Design review: a minibinder against archaeal elongation factor 1-beta

The target is elongation factor 1-beta from Archaea, possibly one domain of the full protein. The binder is a 91-residue minibinder, and it meets the target mostly through its first two helices.

Target sequence: MELNVVTTLRIMPTDPGIDLESIKEDLEEIVKQFGKIHKTEVKPVAFGLNSLEVVILLNDSKGGMEEIESRVRGLNGVGSVEVIDISRL

Starting binder sequence: QRFASDRAFVRWFLRRLGRVDERDERLTAEEFRALAVFMRGLRRIIRRNPRRFRDRRELRRLARRLERAARRREFPRRAFRRFLRLLRRSQ

Predicted starting complex, target first:
């Protein structure tokens, strides 16, 4: 299976008390059905809130980005999900 | 379990952002982004806890207005101050 699309998500928790590692673990379970996580990074935002930025590799014929976004938005502790970059390999 | 988490978030919000209306400086883009997320979270909490908030309808209306404003990088100071006042009365 060729992974030929690189998508970067920014995931904002609802508040600073949310365990980003738990969100990352849940995200890994979701993404593996469609592609692969390339990397993750915790970045500060404001007011003590951190975000989780995730680089996901997908196959454009298989798709899955909309399903990933929908399922991630439904996770406990997730406040928002934003696609901040999409590029083709 | 959900109520304990919701109450903790409201208390954290009031502690951390309870005086942000008193700042002279304009909020940064990142601060507005965070604020929009917090307003959405508070609106959800207020909706799912109907007996825990004295001024539930007005709190929900203000939270929606404040979320929209934050997305536009606007800070309606009077509305935010009123939201804080009403939220504190529900503790």
């Amino acid at each position: 299976m060729e992974l030929n699309v690189v998508t970067t998500l920014r995931i904002m928790p609802t508040d600073p008390g949310i365990d980003l590692e738990s969100i990352k673990e849940d995200l890994e379970e979701i993404v593996k059905q469609f592609g692969k996580i390339h990397k993750t990074e915790v970045k500060p935002v404001a007011f003590g809130l951190n975000s989780l930025e995730v680089v996901i590799l997908l196959n454009d014929s298989k798709g899955g980005m909309e399903e990933i976004e929908s399922r991630v938005r439904g996770l406990n502790g997730v406040g928002s999900v934003e696609v901040i970059d999409i590029s083709r390999l | 379990q959900r109520f304990a988490s919701d109450r903790a978030f409201v208390r954290w919000f009031l502690r951390r952002l309870g005086r942000v209306d008193e700042r002279d400086e304009r909020l940064t883009a990142e601060e507005f982004r965070a604020l929009a997320v917090f307003m959405r979270g508070l609106r959800r909490i207020i909706r799912r806890n109907p007996r825990r908030f004295r001024d539930r309808r007005e709190l929900r209306r203000l939270a929606r207005r404040l979320e929209r404003a934050a997305r536009r990088r606007e800070f309606p100071r009077r509305a935010f101050r009123r939201f804080l006042r009403l939220l504190r009365r529900s503790q």

In the starting design, helix 1 of the binder places Phe9 against the target's Asp15 and Trp12 against Pro16, both in a target loop. Further along the same helix, Arg16, Leu17 and Val20 gather around the target's Phe47, an exposed aromatic ring. Helix 2 covers the neighboring strands: Glu30 lies on Val45, Glu31 on Ala46 and Phe47, Val37 on Met12, and Phe38 on Phe47 and Leu49. Binder Arg33 also touches Met12, but it sits close to the target's Arg10, which has the same charge. The site is therefore a greasy patch centered on Phe47, with charged residues around it. Every complex and every effect on binding described here comes from a structure prediction model, and none has been tested in a laboratory.

The first variant carries F38W, on helix 2. The substitution is computed to be strongly unfavorable, so the parent sequence stays as it is. In the parent, Phe38 packs against the target's Phe47 and Leu49. With Trp38 the model finds no placement it can support, and those contacts can no longer be relied on. Both side chains are aromatic, so the likely problem is the larger size of tryptophan in a space already filled by phenylalanine.

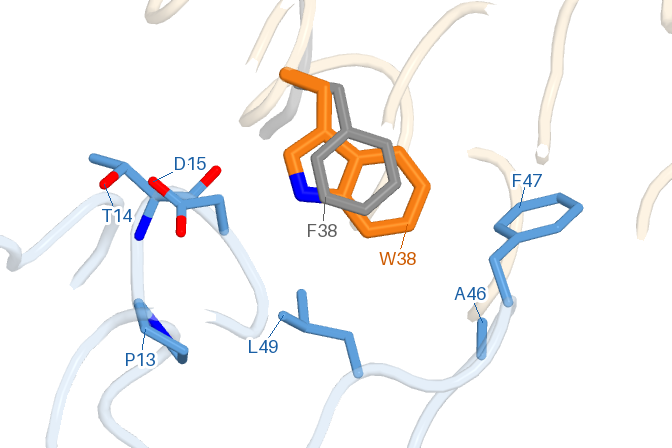
Close-up of F38W, with the old side chain in gray, the new one in orange and the target's Pro13, Thr14, Asp15, Ala46, Phe47 and Leu49 in blue. In every panel, a dashed line is a polar contact in that particular model; the description keeps to bonds found in a majority of the models.

The next variant has E31I, also on helix 2. It is a much poorer predicted binder than the parent, and the substitution is dropped. Glu31 lies over the target's Ala46 and Phe47, where its carbon chain can touch both while its charged end stays polar. Ile31 gives no dependable pose. Isoleucine suits a greasy surface in general, so the result suggests that this position needs a polar end more than added hydrophobic bulk.

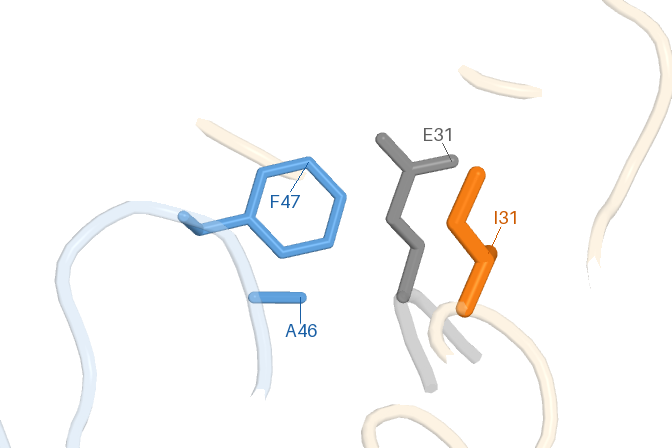
Close-up of E31I, showing the target's Ala46 and Phe47.

E31L places a different hydrophobic side chain at the same position. The modelled interface again deteriorates badly, and Glu31 stays in the parent sequence. As with isoleucine, the model cannot settle on a pose, so the original contacts with the target's Ala46 and Phe47 are not reproduced with any confidence. Leucine is branched differently from isoleucine but is just as nonpolar, which fits the inference that the lost polarity matters here.

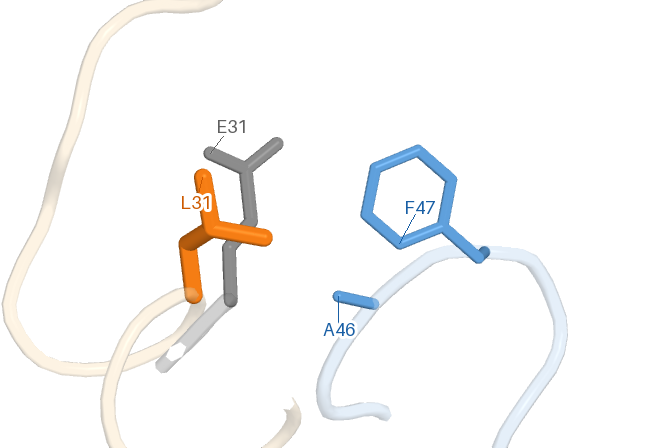
Close-up of E31L, showing the target's Ala46 and Phe47.

E31P puts proline at this same helix 2 position. The substitution is predicted to diminish binding by a large margin, and it is not kept. No reliable contacts replace those that Glu31 makes with the target's Ala46 and Phe47. Proline lacks the polar end of glutamate and also fits poorly within a helix, so either property could contribute; the prediction does not separate them.

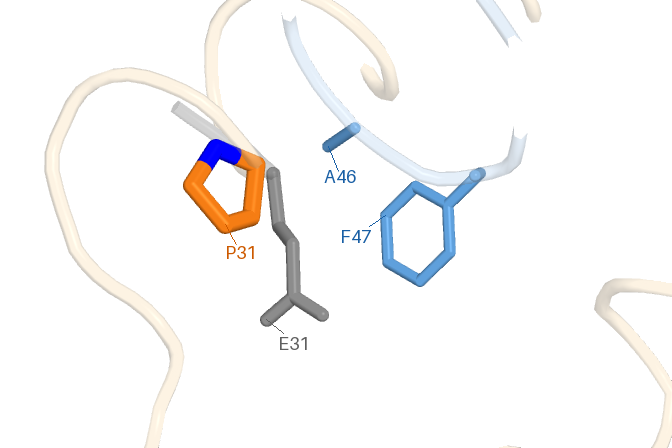
Close-up of E31P, showing the target's Ala46 and Phe47.

In another variant, A34F changes a small residue on the target-facing side of helix 2. The modelled interface deteriorates, and the parent keeps Ala34. That alanine only grazes the target's Met12, Val45, Ala46, Phe47 and Leu49, whereas Phe34 presses on all five and on Pro13 as well. Nearby, binder Arg33 gains a salt bridge with the target's Glu82 and Val37 moves onto Gly79, but Val20 loses Phe47 and Val37 loses Met12. A plausible reading is that the large ring wins its own contacts at the expense of its neighbors'.

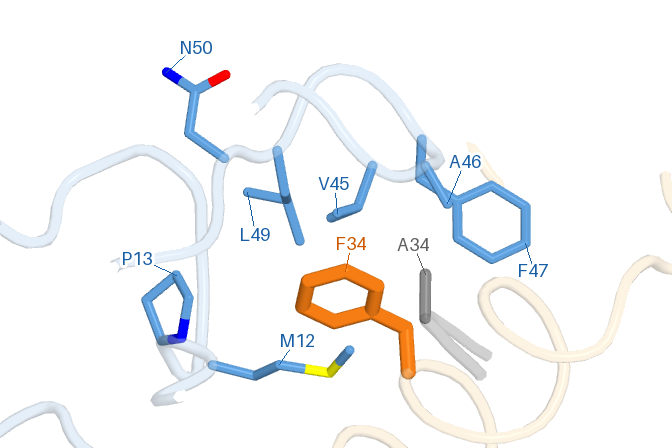
Close-up of A34F, showing the target's Met12, Pro13, Val45, Ala46, Phe47, Leu49 and Asn50.

A34E places a charged side chain at the same position. It is computed to be highly unfavorable, and Ala34 remains. The parent's alanine sits lightly among Met12, Val45, Ala46, Phe47 and Leu49 of the target, and with Glu34 the model offers no pose worth interpreting. Glutamate is both larger than alanine and charged, so it is probably a poor match for these mostly nonpolar surroundings.

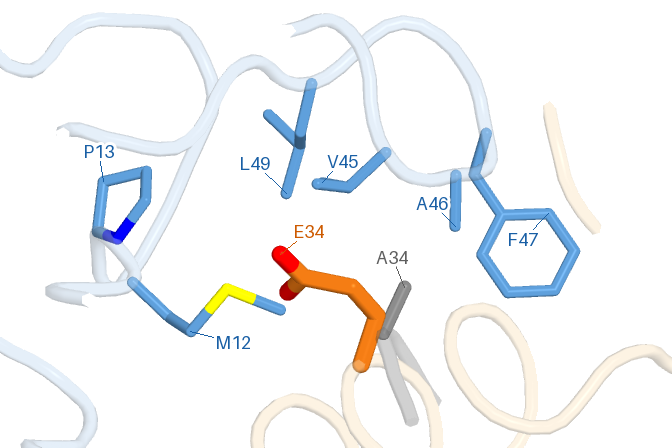
Close-up of A34E, showing the target's Met12, Pro13, Val45, Ala46, Phe47 and Leu49.

V20F/V37L alters helix 1 and helix 2 together. The pair makes a poorer predicted binder, and neither substitution is carried forward. Phe20 still packs on the target's Phe47, as Val20 does. Leu37 keeps the contact with Met12 and adds Gly79, while the unchanged Ala34 now reaches Phe47. The contacts look at least as numerous as before, so they do not explain the loss, and the two changes cannot be judged separately.

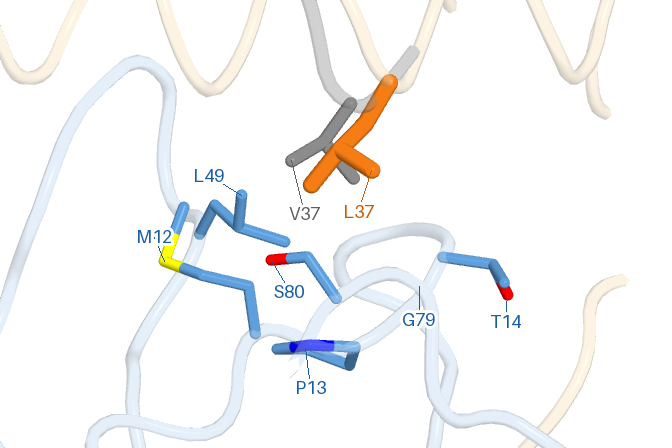
Close-up of V37L from the double variant, showing the target's Met12, Pro13, Thr14, Leu49, Gly79 and Ser80.

L17G strips a helix 1 residue of its side chain. Predicted binding drops sharply, and Leu17 stays. In the parent, Leu17 rests against the target's Phe47; glycine has nothing to offer that ring, and the model no longer arrives at a convincing complex. Losing a hydrophobic side chain beside an exposed aromatic is a likely cause, although glycine also makes a helix more flexible.

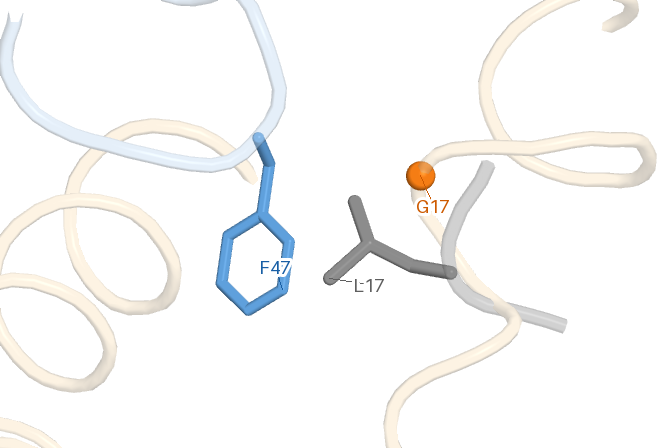
Close-up of L17G, showing the target's Phe47.

R16F sits one residue earlier on helix 1. It is predicted to diminish binding, and the parent sequence is unchanged. Arg16 lies along the target's Phe47, a natural partner for a long, positively charged side chain. Phe16 might be expected to stack there, yet it holds no steady contact with the target. The substitution therefore appears to give up a useful contact and leave a greasy ring without a partner.

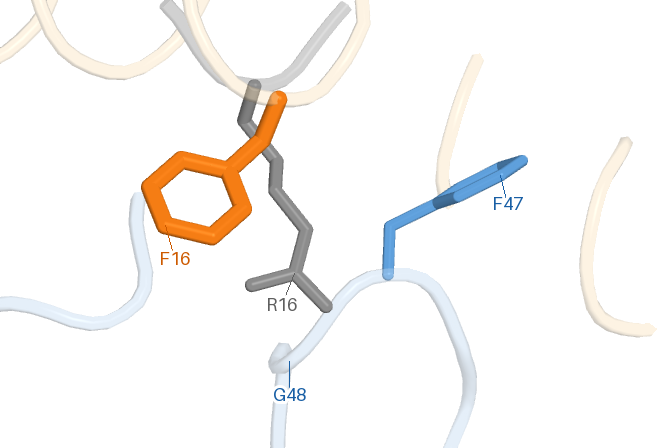
Close-up of R16F, showing the target's Phe47 and Gly48.

E31Q returns to the helix 2 position over the target's Ala46 and Phe47. It is computed to be neutral, performing about as well as the parent, which is retained. Gln31 keeps both contacts. Elsewhere Val37 picks up Leu49 while Val20 lets go of Phe47. Glutamine is close to glutamate in size and polarity but has no charge, so the negative charge itself seems dispensable here. Together with the isoleucine, leucine and proline variants, this points to a polar side chain of about this length as the feature that counts.

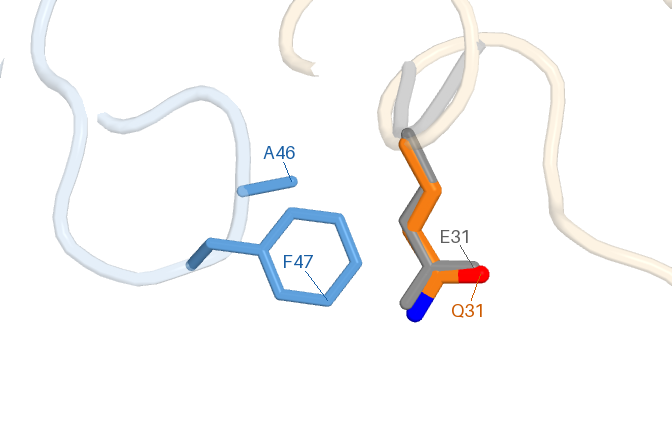
Close-up of E31Q, showing the target's Ala46 and Phe47.

E30D shortens an acidic side chain on helix 2. The substitution is predicted to boost binding, and this variant becomes the new parent sequence. Glu30 packs only on the target's Val45; Asp30 keeps that contact and adds a salt bridge with Arg10. The pose also shifts, bringing binder Phe3 onto Pro16 and Gly17 and Phe9 onto Pro16, while Arg33 leaves Met12. Pairing opposite charges is a reasonable explanation for the gain, though the new loop contacts may share in it.

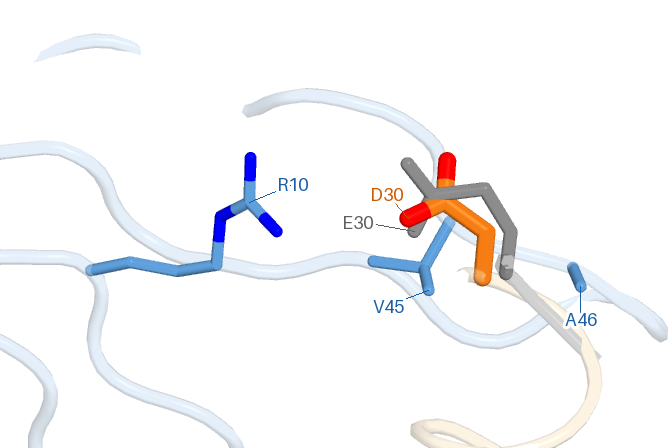
Close-up of E30D, showing the target's Arg10, Val45 and Ala46.

R23W/V37F is built on that new parent, with one change in a binder loop and one on helix 2. The combination is computed to be strongly unfavorable, and both substitutions are discarded. Trp23 packs on the target's Phe47, which Arg23 only brushes. Phe37 trades Met12 for Pro13, Asp15 and Pro16 while holding Thr14 and Leu49. Against this, binder Arg33 loses its salt bridge with Glu82 and Phe3 loses Gly17. Two bulky aromatics may cost more in fit than they return in contact, but the pair does not show which one is responsible.

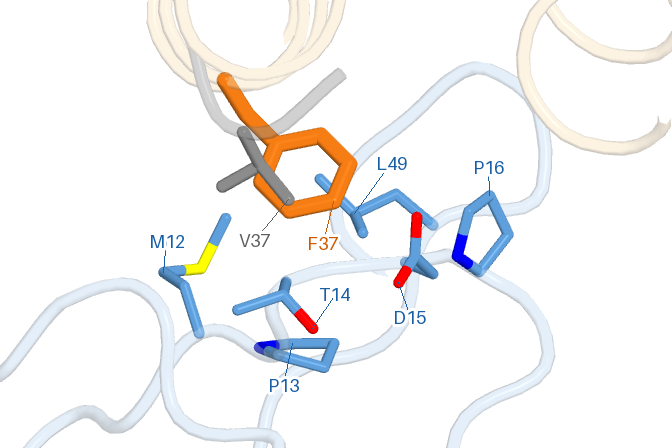
Close-up of V37F from the double variant, showing the target's Met12, Pro13, Thr14, Asp15, Pro16 and Leu49.

A34I enlarges the small helix 2 residue with a branched, nonpolar side chain. The variant is a far poorer predicted binder, so Ala34 is kept again. In the current parent, Ala34 packs on the target's Ala46 and Leu49; Ile34 touches those two plus Met12, Val45 and Phe47. However, the pose moves, and binder Phe3 and Phe9 lose their contacts with the Pro16 loop. As with phenylalanine here, more contact at position 34 comes with losses elsewhere, which suggests that the extra bulk pushes the helix out of place.

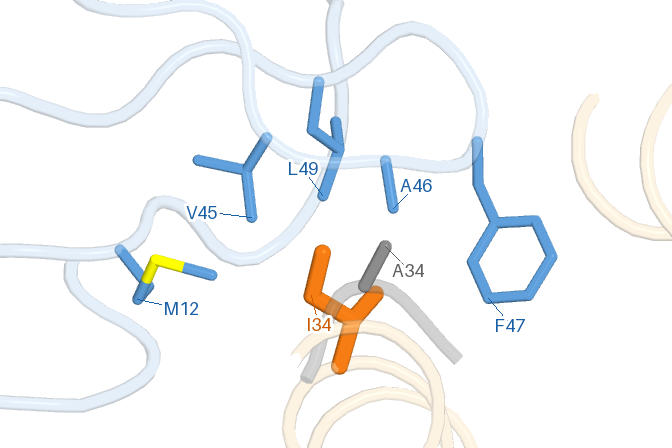
Close-up of A34I, showing the target's Met12, Val45, Ala46, Phe47 and Leu49.

R33F/R40P replaces two arginines on helix 2. The modelled interface deteriorates, and neither change is adopted. Arg33 sits uncomfortably near the target's Arg10 but forms a salt bridge with Glu82. Phe33 packs on Arg10, Met12 and Glu82, removing the like-charge clash and the salt bridge together. Arg40 hydrogen-bonds to the backbone of the target's Gly79, and Pro40 has no lasting contact at all. Lost polar interactions probably matter, but the two positions cannot be told apart.

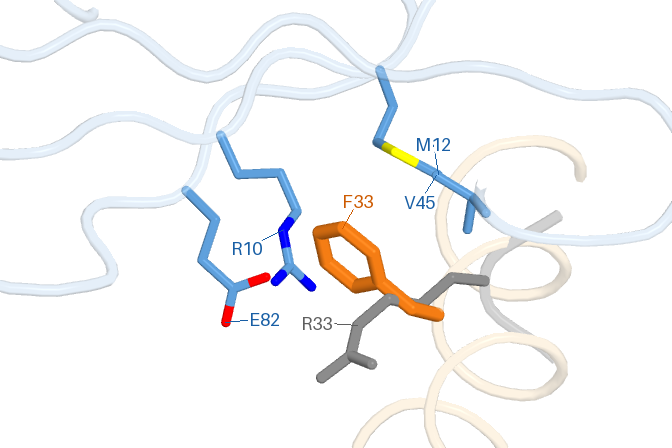
Close-up of R33F from the double variant, showing the target's Arg10, Met12, Val45 and Glu82.

F9L trims an aromatic side chain near the start of helix 1. It is computed to be highly favorable, and it joins E30D in the parent sequence. Phe9 packs on the target's Asp15 and Pro16, while Leu9 keeps only Asp15. Around it, binder Phe13 now reaches Asp15, Arg33 returns to Met12 and Ala34 settles on Phe47, though Leu17 loses Phe47 and Ala34 gives up Ala46 and Leu49. The smaller side chain may let its neighbors sit better, but the mixed contacts do not fully account for so large a gain.

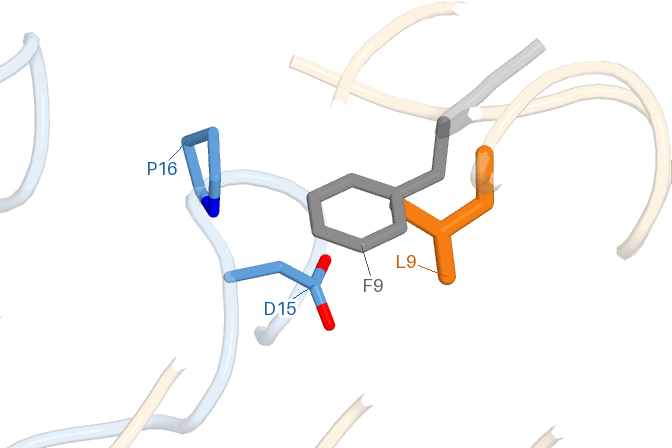
Close-up of F9L, showing the target's Asp15 and Pro16.

R2V/R16Q combines a change in the binder's first loop with one on helix 1. The double variant is a better predicted binder, and both substitutions are carried forward. The contacts say little about why: neither Arg2 nor Val2 holds on to the target, and Gln16, like Arg16 in this parent, only skims Phe47. Both changes remove a positive charge from an arginine-rich binder, which may help, but the credit cannot be divided between them.

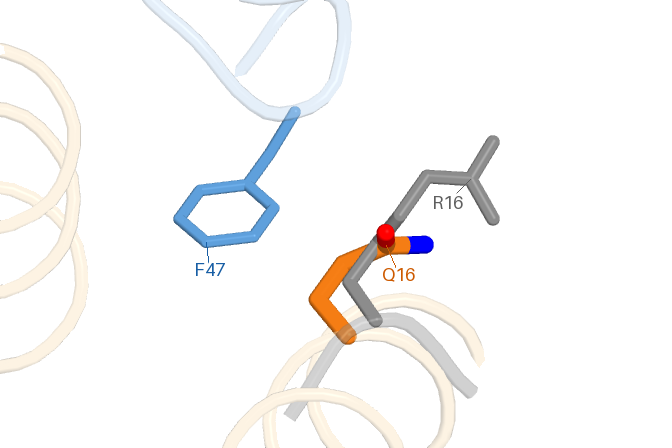
Close-up of R16Q from the double variant, showing the target's Phe47.

The best design overall is this last one, carrying R2V, F9L, R16Q and E30D. It is predicted to bind far better than the starting design, with a confidently modelled interface.

Final binder sequence: QVFASDRALVRWFLRQLGRVDERDERLTADEFRALAVFMRGLRRIIRRNPRRFRDRRELRRLARRLERAARRREFPRRAFRRFLRLLRRSQ

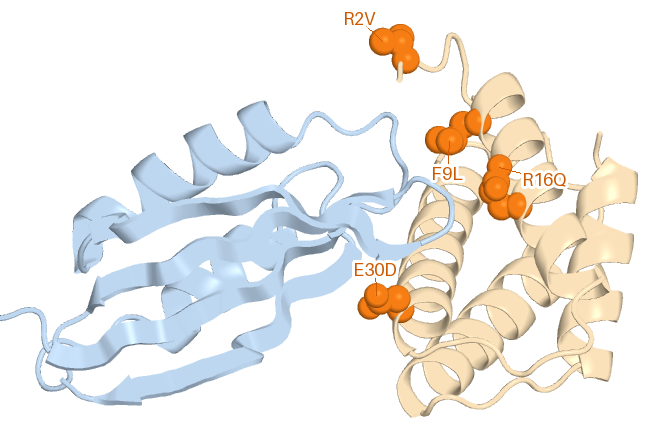
The whole final complex, with the target in pale blue, the binder in pale orange and the side chains that differ from the start shown as orange spheres.

Taken together, the predictions favor a binder that covers the target's Phe47 and still reaches the Asp15 to Gly17 loop. In the final model, Val20, Glu31, Ala34 and Phe38 all meet Phe47. Position 38 favors phenylalanine over the larger tryptophan. Position 31 favors a polar side chain, either glutamate or glutamine, and the nonpolar replacements are heavily penalized. Position 34 favors alanine: phenylalanine, isoleucine and glutamate all do worse, even when they touch more of the target. Leucine at 17 is much preferred to glycine in the starting background, although it no longer contacts Phe47 in the final model.

At the loop, Leu9 and Phe13 meet Asp15, while Gln1, Phe3 and Trp12 meet Pro16. Leucine at 9 is strongly favored over phenylalanine. At 30, aspartate is preferred to glutamate; its salt bridge with Arg10 appears when the change is made but is not among the final contacts, where Asp30 packs on Val45. Near the other edge, Arg40 packs on Gly79 and Arg44 hydrogen-bonds to the backbone of Val78, so polar side chains appear to suit that end.

Some lessons remain tentative. Valine at 37 is retained, but its leucine and phenylalanine replacements come only in pairs with other changes. The same holds for Arg33 and Arg40, and Arg33 still sits near the like-charged Arg10. At position 16, phenylalanine is disfavored, while glutamine is accepted alongside R2V. The main thing to avoid is adding bulk or grease simply to gain contacts, because here that often coincides with a poorer predicted interface.